The target is 6-carboxy-5,6,7,8-tetrahydropterin synthase from Pseudomonadota, shown here as a sequence that may be only one domain: MLLYAETTIEVSHRVLSPVAEREQIHGHSYWIRIYVLTDADNPVPVEKLKKDLETVSKTIDHTHLNDKIPDGTMESIATWFAKQFESTEYQVKKVSISRKSMGIGVDYVLD
The binder is an antibody Fv, numbered sequentially along each chain (VH and VL), and it starts as: VH: EVQLVESGGGLVQPGGSLRLSCAASGFTSFALAVSWVRQAPGKGLEWVASILWDTGIPDYADSVKGRFTISADTSKNTAYLQMNSLRAEDTAVYYCARFHLLLQKLDLWGQGTLVTVSS VL: DIQMTQSPSSLSASVGDRVTITCRASQDIYNDLAWYQQKPGKAPKLLIYSASKLQSGVPSRFSGSGSGTDFTLTISSLQPEDFATYYCQQADFLRITFGQGTKVEIK

Computed backbone of the complex, before any changes:
Amino acid sequence: MLLYAETTIEVSHRVLSPVAEREQIHGHSYWIRIYVLTDADNPVPVEKLKKDLETVSKTIDHTHLNDKIPDGTMESIATWFAKQFESTEYQVKKVSISRKSMGIGVDYVLD
Amino acid sequence: EVQLVESGGGLVQPGGSLRLSCAASGFTSFALAVSWVRQAPGKGLEWVASILWDTGIPDYADSVKGRFTISADTSKNTAYLQMNSLRAEDTAVYYCARFHLLLQKLDLWGQGTLVTVSS
Amino acid sequence: DIQMTQSPSSLSASVGDRVTITCRASQDIYNDLAWYQQKPGKAPKLLIYSASKLQSGVPSRFSGSGSGTDFTLTISSLQPEDFATYYCQQADFLRITFGQGTKVEIK
């Protein structure tokens, strides 16, 4: 079984524009879901998973994303989130990043 | 190897100022903070302030808010605690410690520096 | 803010005794509870994190249990070097709260 929690972040990132020959700053709202293995005999506490996701999110929310995720793509954001949980006992199976206003997203599926 | 070394403690008069330093090398993991924890003579542990190492987001105990400022200079591998408007009740040993946000543990501690606020 | 209450405030025990210290949180903190040992004149030392996980280098006679609001540190066979004060700790993001401490004295 997969349990998920989700949150949102507001971030910006700098994009170099060869045409404009200057830095441009773009702001985005991303929806973040993390999926972990759980089972009925030893269920992962959903509120704890949500709290941990919010803790990671607070470290980048309202920041310039390039400082931690240089290329700023949804693929890189998903990978970055998955990496933050490597020290935990969660068995992370998927991280989903989406921009719901544009109807687009990325699912990073882990082995 | 990661180590924490505090400095800057000493004797200061009430209303005075002091800046503590915490030399912190080898912070390579994400979601780490530096925390200052103090212990008045014969008393328990009291959290004072924390700062996220990478972003500089701080938080403070209510007893020191507005008087103390925590900062970090990652280029010098050092965190600071600027203590202004010192009071007698600020007298304590001040420890810096590494705080892991997800595991919620203070896994590395300095040996402490004594701050005495007395006329 | 979350309050952390330890019991007892102090205790005396003999070498070889089983010692139990409790910590209660004023609200549900899941398993987010750490235990520290502090000897006189020394910095605190992490023993247990995530309620029950033993920190590297800590003797296996120390164990932790509990979740939610009620937590226990157990020393299965007290040794002379275990004379110390013990603290529990929780955090809300960057804000850290300690229990008031439990002093363990060896008879």
Every structure, contact and verdict on binding below comes from computation; nothing has been tested at the bench.

### Trial 1: VL N31D

In the first CDR of VL, N31 makes only marginal contact with the target's K48. The replacement N31D puts a negative charge there. The variant scores level with the starting design, which remains the best design so far. D31 still only grazes K48, so the added charge probably sits too far out to matter much.

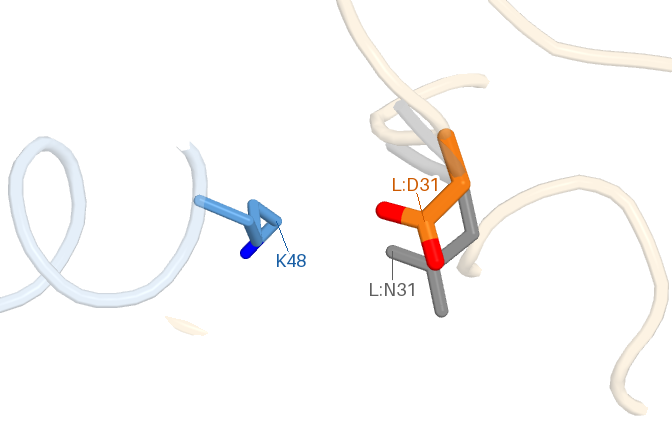
VL N31D beside the target's K48, with the old side chain gray, the new one orange and target residues blue. In every panel, a dashed line is a polar contact in that particular model; only those that persist from model to model count as bonds in the text.

### Trial 2: VH W53F and VL A91S

Two replacements come together. VH W53, in CDR-H2, has no steady contact with the target, and VL A91, in CDR-L3, only grazes K51. By the score this variant is neither superior nor inferior, and neither replacement is kept. F53 still finds no steady partner and S91 touches K51 as lightly as alanine did. Both changes are modest in size and sit at the margin of the interface, which may be why little shifts.

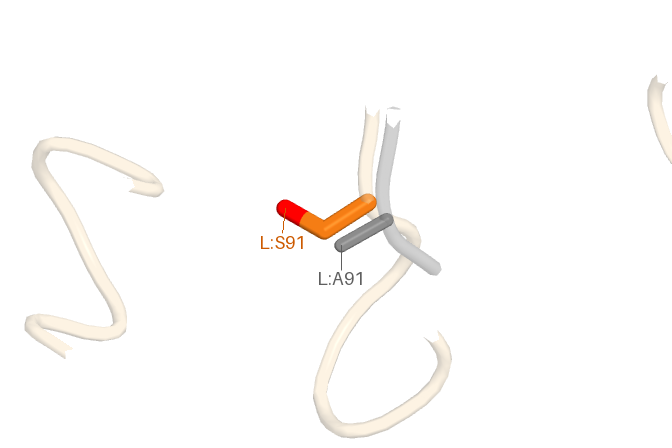
VL A91S, with no target residue close enough to be drawn.

### Trial 3: VH L101F and VL F93R

VH L101, in CDR-H3, lightly touches the target's T55, while VL F93, in CDR-L3, packs against K58. The variant replaces them with phenylalanine and arginine. It is predicted to bind worse than the best design so far, which stands. F101 actually gains packing, on T55 and V56, and R93 reaches T55 and K58. But R93 also brings a positive charge up to the positive K58, a likely cost, though the pairing leaves the blame unassigned.

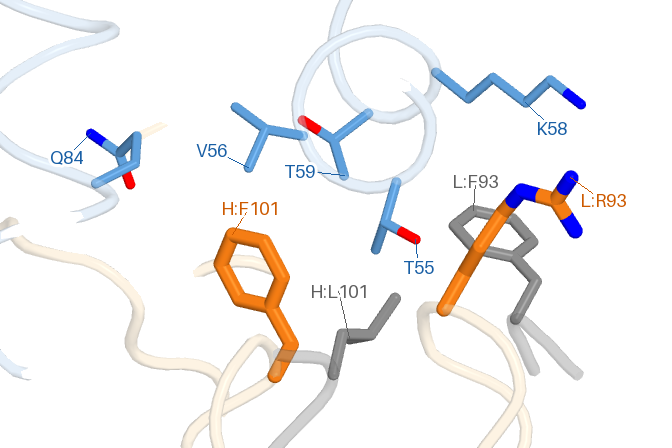
VH L101F and VL F93R near the target's T55, V56, K58, T59 and Q84.

### Trial 4: VL A91W

Position 91 of VL returns, this time alone: A91, which just grazes K51, is replaced by tryptophan. The variant scores below the best design so far, and alanine stays. W91 touches K51 no more than alanine did. A large ring that earns no added contact is probably a poor fit in this spot.

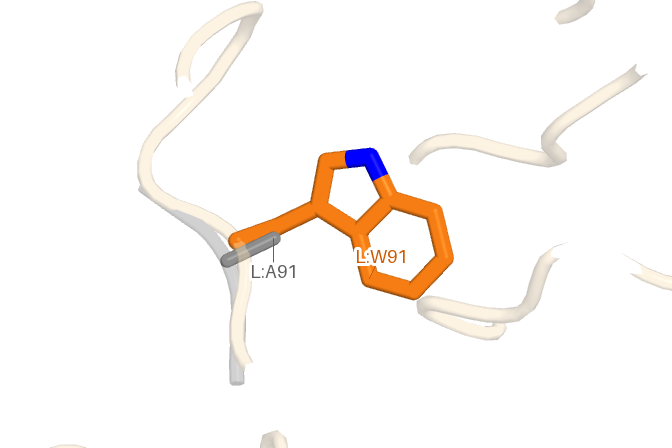
VL A91W, with no target residue close enough to be drawn.

### Trial 5: VL D32S and VL K53R

VL D32, in CDR-L1, forms salt bridges with the target's K48 and K51, though it also lies near the like-charged D52. VL K53, in CDR-L2, forms a salt bridge with E89. Here they become serine and arginine. The result is a near tie, so the best design so far is unchanged. S32 loses both salt bridges and only brushes K48, whereas R53 keeps the bridge to E89, as its matching positive charge would suggest. Why the loss at position 32 costs so little is not clear from the contacts.

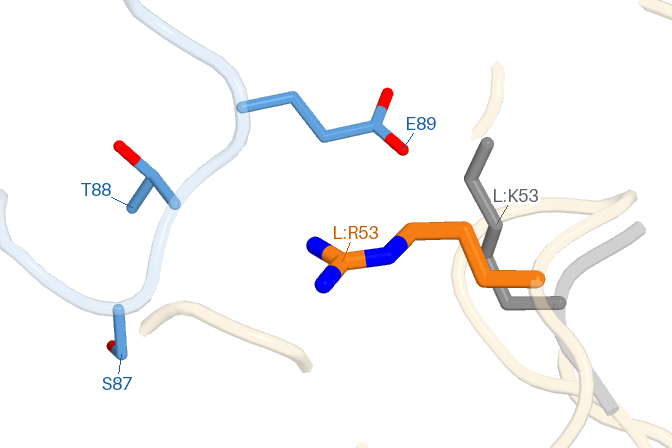
VL K53R near the target's S87, T88 and E89.

### Trial 6: VL D32Q

Now D32, with its salt bridges to K48 and K51, is replaced on its own by glutamine, which is polar but uncharged. By the score the variant is inferior, and D32 stays. Q32 hydrogen-bonds to K51 and packs against it, and the neighboring N31 moves onto K48. Losing the negative charge beside two lysines may contribute, but it cannot be the whole story, since the serine variant lost it too and came out level.

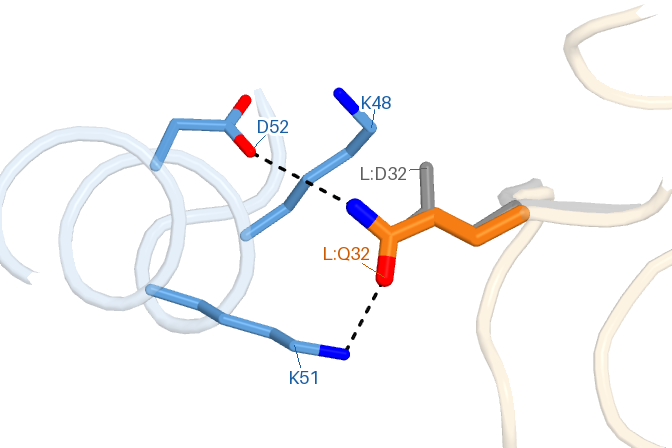
VL D32Q near the target's K48, K51 and D52.

### Trial 7: VH L101I and VL D32E

VH L101 lightly touches T55; VL D32 bridges K48 and K51. The variant carries isoleucine at the first position and glutamate at the second. It is predicted to bind worse than the best design so far, and neither replacement is adopted. I101 packs more fully on T55, and E32 keeps both salt bridges along with the nearness to D52. VL Y30, however, no longer packs on K51. The contacts at the changed positions do not explain the drop.

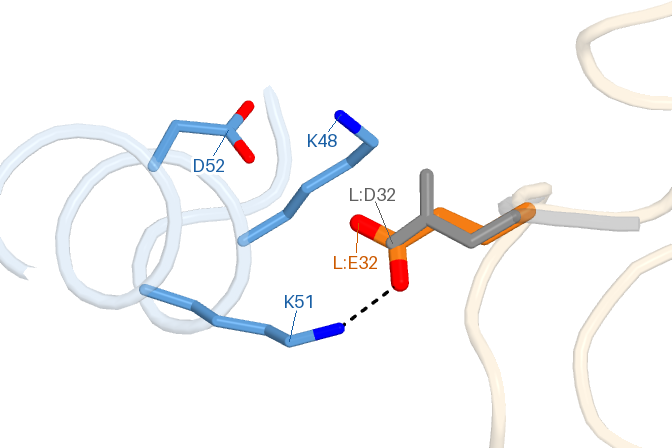
VL D32E near the target's K48, K51 and D52.

### Trial 8: VH L52Y and VH L102G

VH L52, in CDR-H2, packs on the target's T59. VH L102, in CDR-H3, covers D52, V56, T55 and T88. Tyrosine replaces the first and glycine the second. The variant scores far below the best design so far, which is retained. Neither new residue can be placed reliably in the model, so their contacts cannot be read. Glycine has no side chain to cover what L102 covered, a plausible part of the loss, though L52Y may share it.

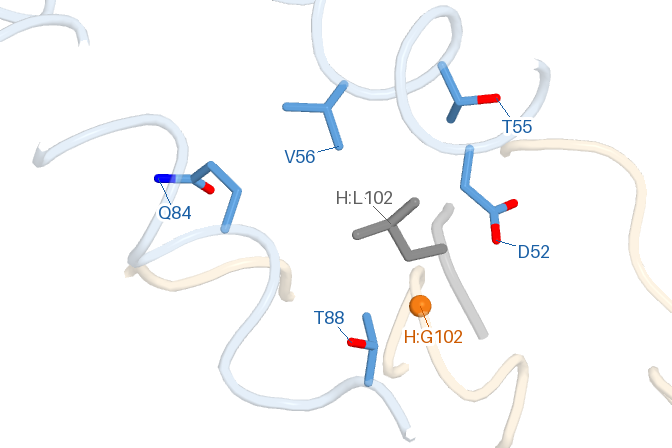
VH L102G near the target's D52, T55, V56, Q84 and T88.

### Trial 9: VL N31D and VL D32E

Two replacements seen before are now combined: N31D, at a residue that grazes K48, and D32E, at the one that bridges K48 and K51. This variant too is inferior by the score, and the best design so far holds. E32 keeps both bridges and even adds packing on K51, while Y30 gives up its packing on E47. Since N31D alone came out level, suspicion falls on the longer glutamate, but the contacts show no clear reason.

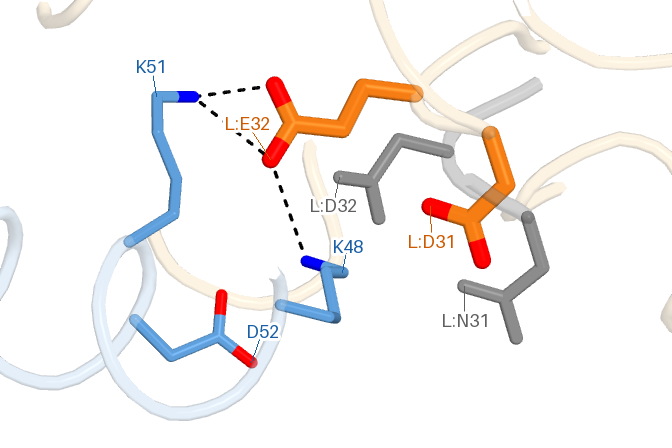
VL N31D and D32E near the target's K48, K51 and D52.

### Trial 10: VH L102M and VH L103P

VH L102 packs on D52, T55, V56 and T88, and its neighbor L103 barely meets S87. Methionine and proline replace them. The variant is superior by the score and becomes the best design so far, so both replacements are carried forward. M102 packs on D52, V56, F85 and T88, exchanging T55 for F85, while P103 still barely meets S87. A flexible nonpolar side chain plausibly suits V56 and F85, though the share owed to proline is unknown.

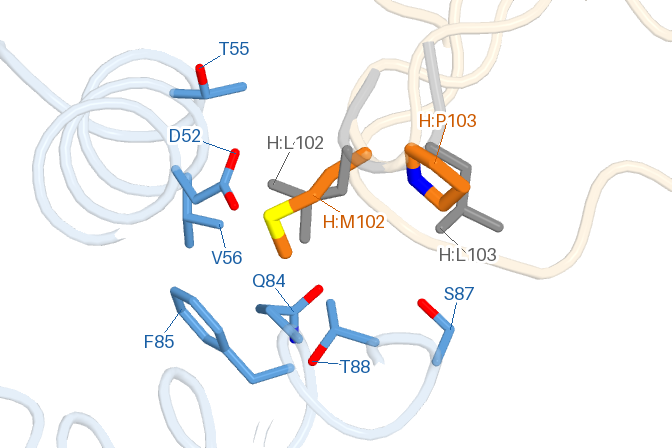
VH L102M and L103P near the target's D52, T55, V56, Q84, F85, S87 and T88.

### Trial 11: VH M102S and VL Y30K

The newly adopted M102, on D52, V56, F85 and T88, is replaced by serine. In the same variant VL Y30, which packs on E47, K48 and K51, becomes lysine. The prediction is far worse binding, and the best design so far keeps both M102 and Y30. Neither replacement settles into a trustworthy position. Each exchange gives up a large side chain with nonpolar surface, which probably hurts, but the two effects cannot be separated.

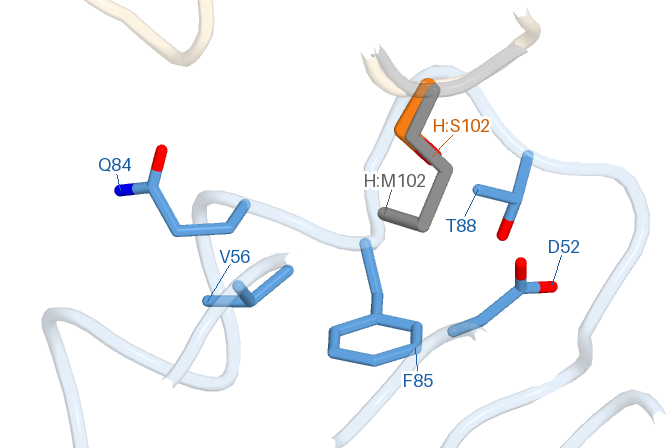
VH M102S, laid onto the earlier design's pose, near the target's D52, V56, Q84, F85 and T88.

### Trial 12: VL Y30G and VL F93Y

Glycine replaces VL Y30, which covers E47, K48 and K51, and tyrosine replaces VL F93, which now packs on K58 and T59. The variant scores below the best design so far and is set aside. G30 has no steady contact left, while Y93 packs on T55 and K58. Some new contacts appear elsewhere, including a hydrogen bond from the backbone of VH F30 to K68, without rescuing the score. The bare glycine is a likely weakness, but F93Y may also contribute.

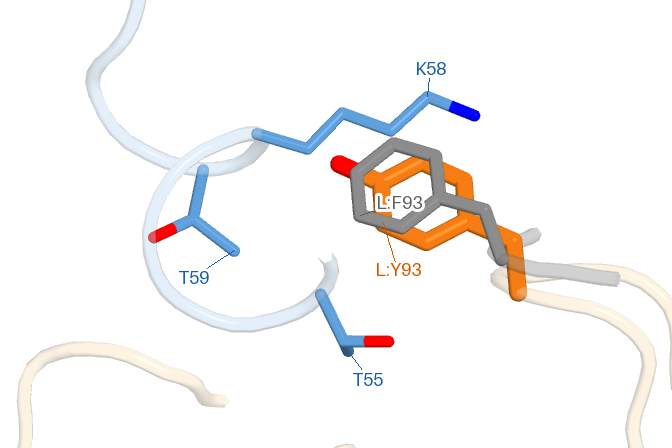
VL F93Y near the target's T55, K58 and T59.

### Trial 13: VH A31L

VH A31, in CDR-H1, only skims the target's T59. Leucine replaces it, with no other change. The variant is predicted to bind better than the best design so far and takes its place, so L31 is carried forward. L31 packs on V56 and T59, while the adjacent F30 lets go of T59. The larger nonpolar side chain probably covers V56 where alanine was too short.

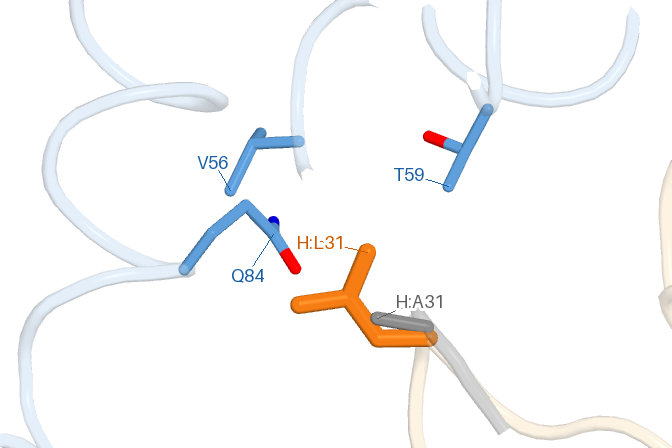
VH A31L near the target's V56, T59 and Q84.

### Trial 14: VH L52A and VH T55A

Two CDR-H2 residues shrink to alanine. L52 packs on T59; the side chain of T55 hydrogen-bonds to the backbone of T59, and T55 also packs on K68. The variant ranks about even with the best design so far, which is kept. A52 has no steady contact, and A55 packs on T59 without the hydrogen bond. F30 gains K68 but loses Q84, and L31 loses T59. With so much contact gone, the tie is not explained by what the model shows.

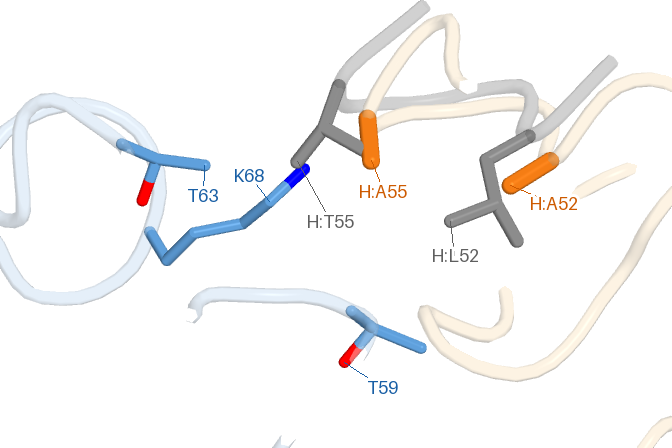
VH L52A and T55A near the target's T59, T63 and K68.

### Trial 15: VH L52M and VH L101F

VH L52 packs on T59, and VH L101, by now, packs on T55. Methionine and phenylalanine stand in for them. By the score this variant is inferior to the best design so far, and both leucines remain. M52 and F101 hold the same partners as before, while VH T55 no longer packs on K68. The bulkier ring at 101 may fit less well, but that is only a guess.

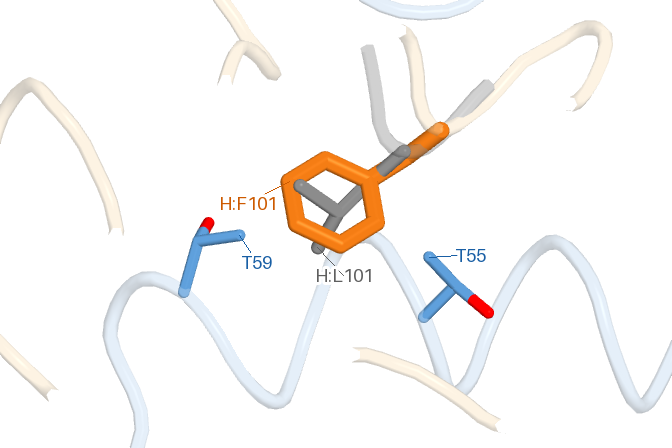
VH L101F near the target's T55 and T59.

### Trial 16: VL Y30D and VL F93M

VL Y30 again packs on E47, K48 and K51, and VL F93 on K58 and T59. This time aspartate and methionine replace them. The variant is predicted to bind worse, so the best design so far keeps both aromatics. D30 forms a salt bridge with K51 and packs on K48 but leaves E47; M93 packs on T55 and K58. One new salt bridge apparently does not make up for two aromatic rings, whichever of them matters more.

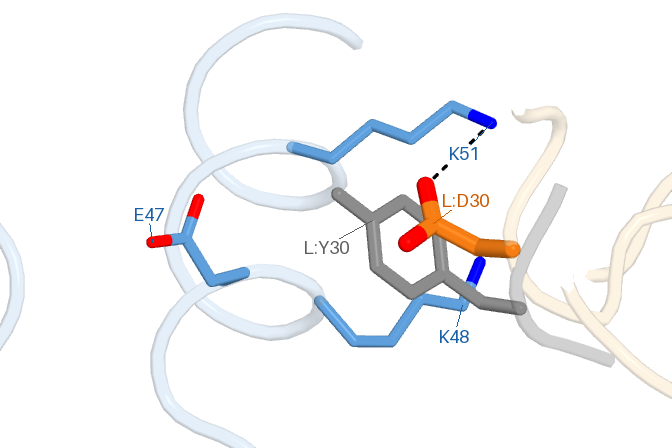
VL Y30D near the target's E47, K48 and K51.

### Trial 17: VH D54L and VH G56L

In CDR-H2, D54 lies against the oppositely charged K68, and G56 has no steady contact. Leucine replaces both. The variant scores above the best design so far and supersedes it, so both leucines are carried forward. Yet L54 only skims K68 and L56 touches nothing steadily. F30 gains I60 and K68 but gives up Q84, and L31 gives up T59. The direct contacts do not account for the gain, nor do they show which leucine matters.

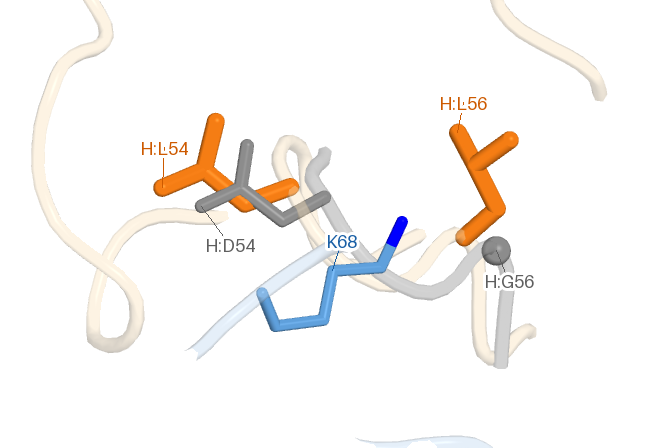
VH D54L and G56L near the target's K68.

### Trial 18: VH T55V

VH T55 packs on K68, and its side chain hydrogen-bonds to the backbone of T59. Valine, similar in size but nonpolar, replaces it alone. The variant is inferior by the score, and T55 stays in the best design so far. V55 still packs on K68 but has lost the hydrogen bond, and F30 no longer packs on I60. The lost bond is a candidate cause, though T55A lost it too and came out level when paired with L52A in an earlier background.

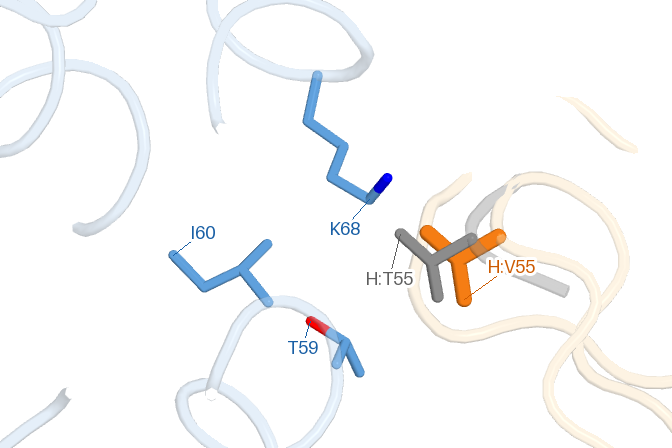
VH T55V near the target's T59, I60 and K68.

### The design that stands

The overall best is the variant from trial 17, which carries VH A31L, D54L, G56L, L102M and L103P, with VL unchanged. It ranks far above the starting design, and its interface is modelled with confidence: VH: EVQLVESGGGLVQPGGSLRLSCAASGFTSFLLAVSWVRQAPGKGLEWVASILWLTLIPDYADSVKGRFTISADTSKNTAYLQMNSLRAEDTAVYYCARFHLMPQKLDLWGQGTLVTVSS VL: DIQMTQSPSSLSASVGDRVTITCRASQDIYNDLAWYQQKPGKAPKLLIYSASKLQSGVPSRFSGSGSGTDFTLTISSLQPEDFATYYCQQADFLRITFGQGTKVEIK

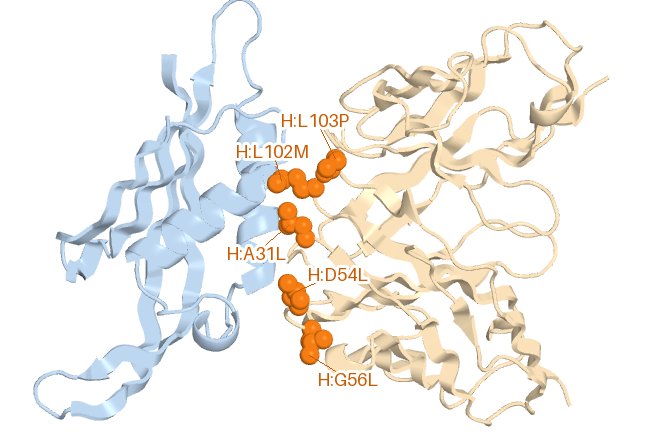
The whole final complex, target pale blue and binder pale orange, with the side chains that differ from the start as orange spheres.

### What this target wants from a binder

The predictions favor a nonpolar VH surface over the target's helices. Position 102 of VH should be long and nonpolar, to cover V56 and F85: methionine appears in the better variant, while glycine and serine appear in the two far worse ones, always beside a second replacement. At VH 31, leucine over alanine is the clearest lesson, because it was tested alone. VH F30 was never replaced and packs on I60, K68 and W80 in the final model.

In CDR-H2, the leucines at 54 and 56 are favored as a pair, so a negative charge facing K68 is not essential. Threonine at 55 is worth keeping, since valine alone does worse, although alanine was tolerated alongside L52A. That same tie suggests L52 is less critical than its contact implies. At VH 101, leucine is the safe choice: phenylalanine and isoleucine appear only in worse variants, though never alone.

VL faces a charged stretch. At 30, tyrosine seems best kept, as lysine, glycine and aspartate all came with losses, each in a pair. At 32, aspartate bridges K48 and K51; glutamine alone does worse and glutamate does worse in both its pairs, yet serine came out level beside K53R. Position 53 suits a positive charge opposite E89, and arginine preserves that bridge. At 93, phenylalanine outlasts arginine, tyrosine and methionine, again only in paired tests. At 91, keep the side chain small.

What to avoid, then, is a small or polar residue at VH 102, a positive charge brought up to K58, and bulk at VL 91. Counting contacts is also a poor guide here: several variants kept or gained them and still scored lower.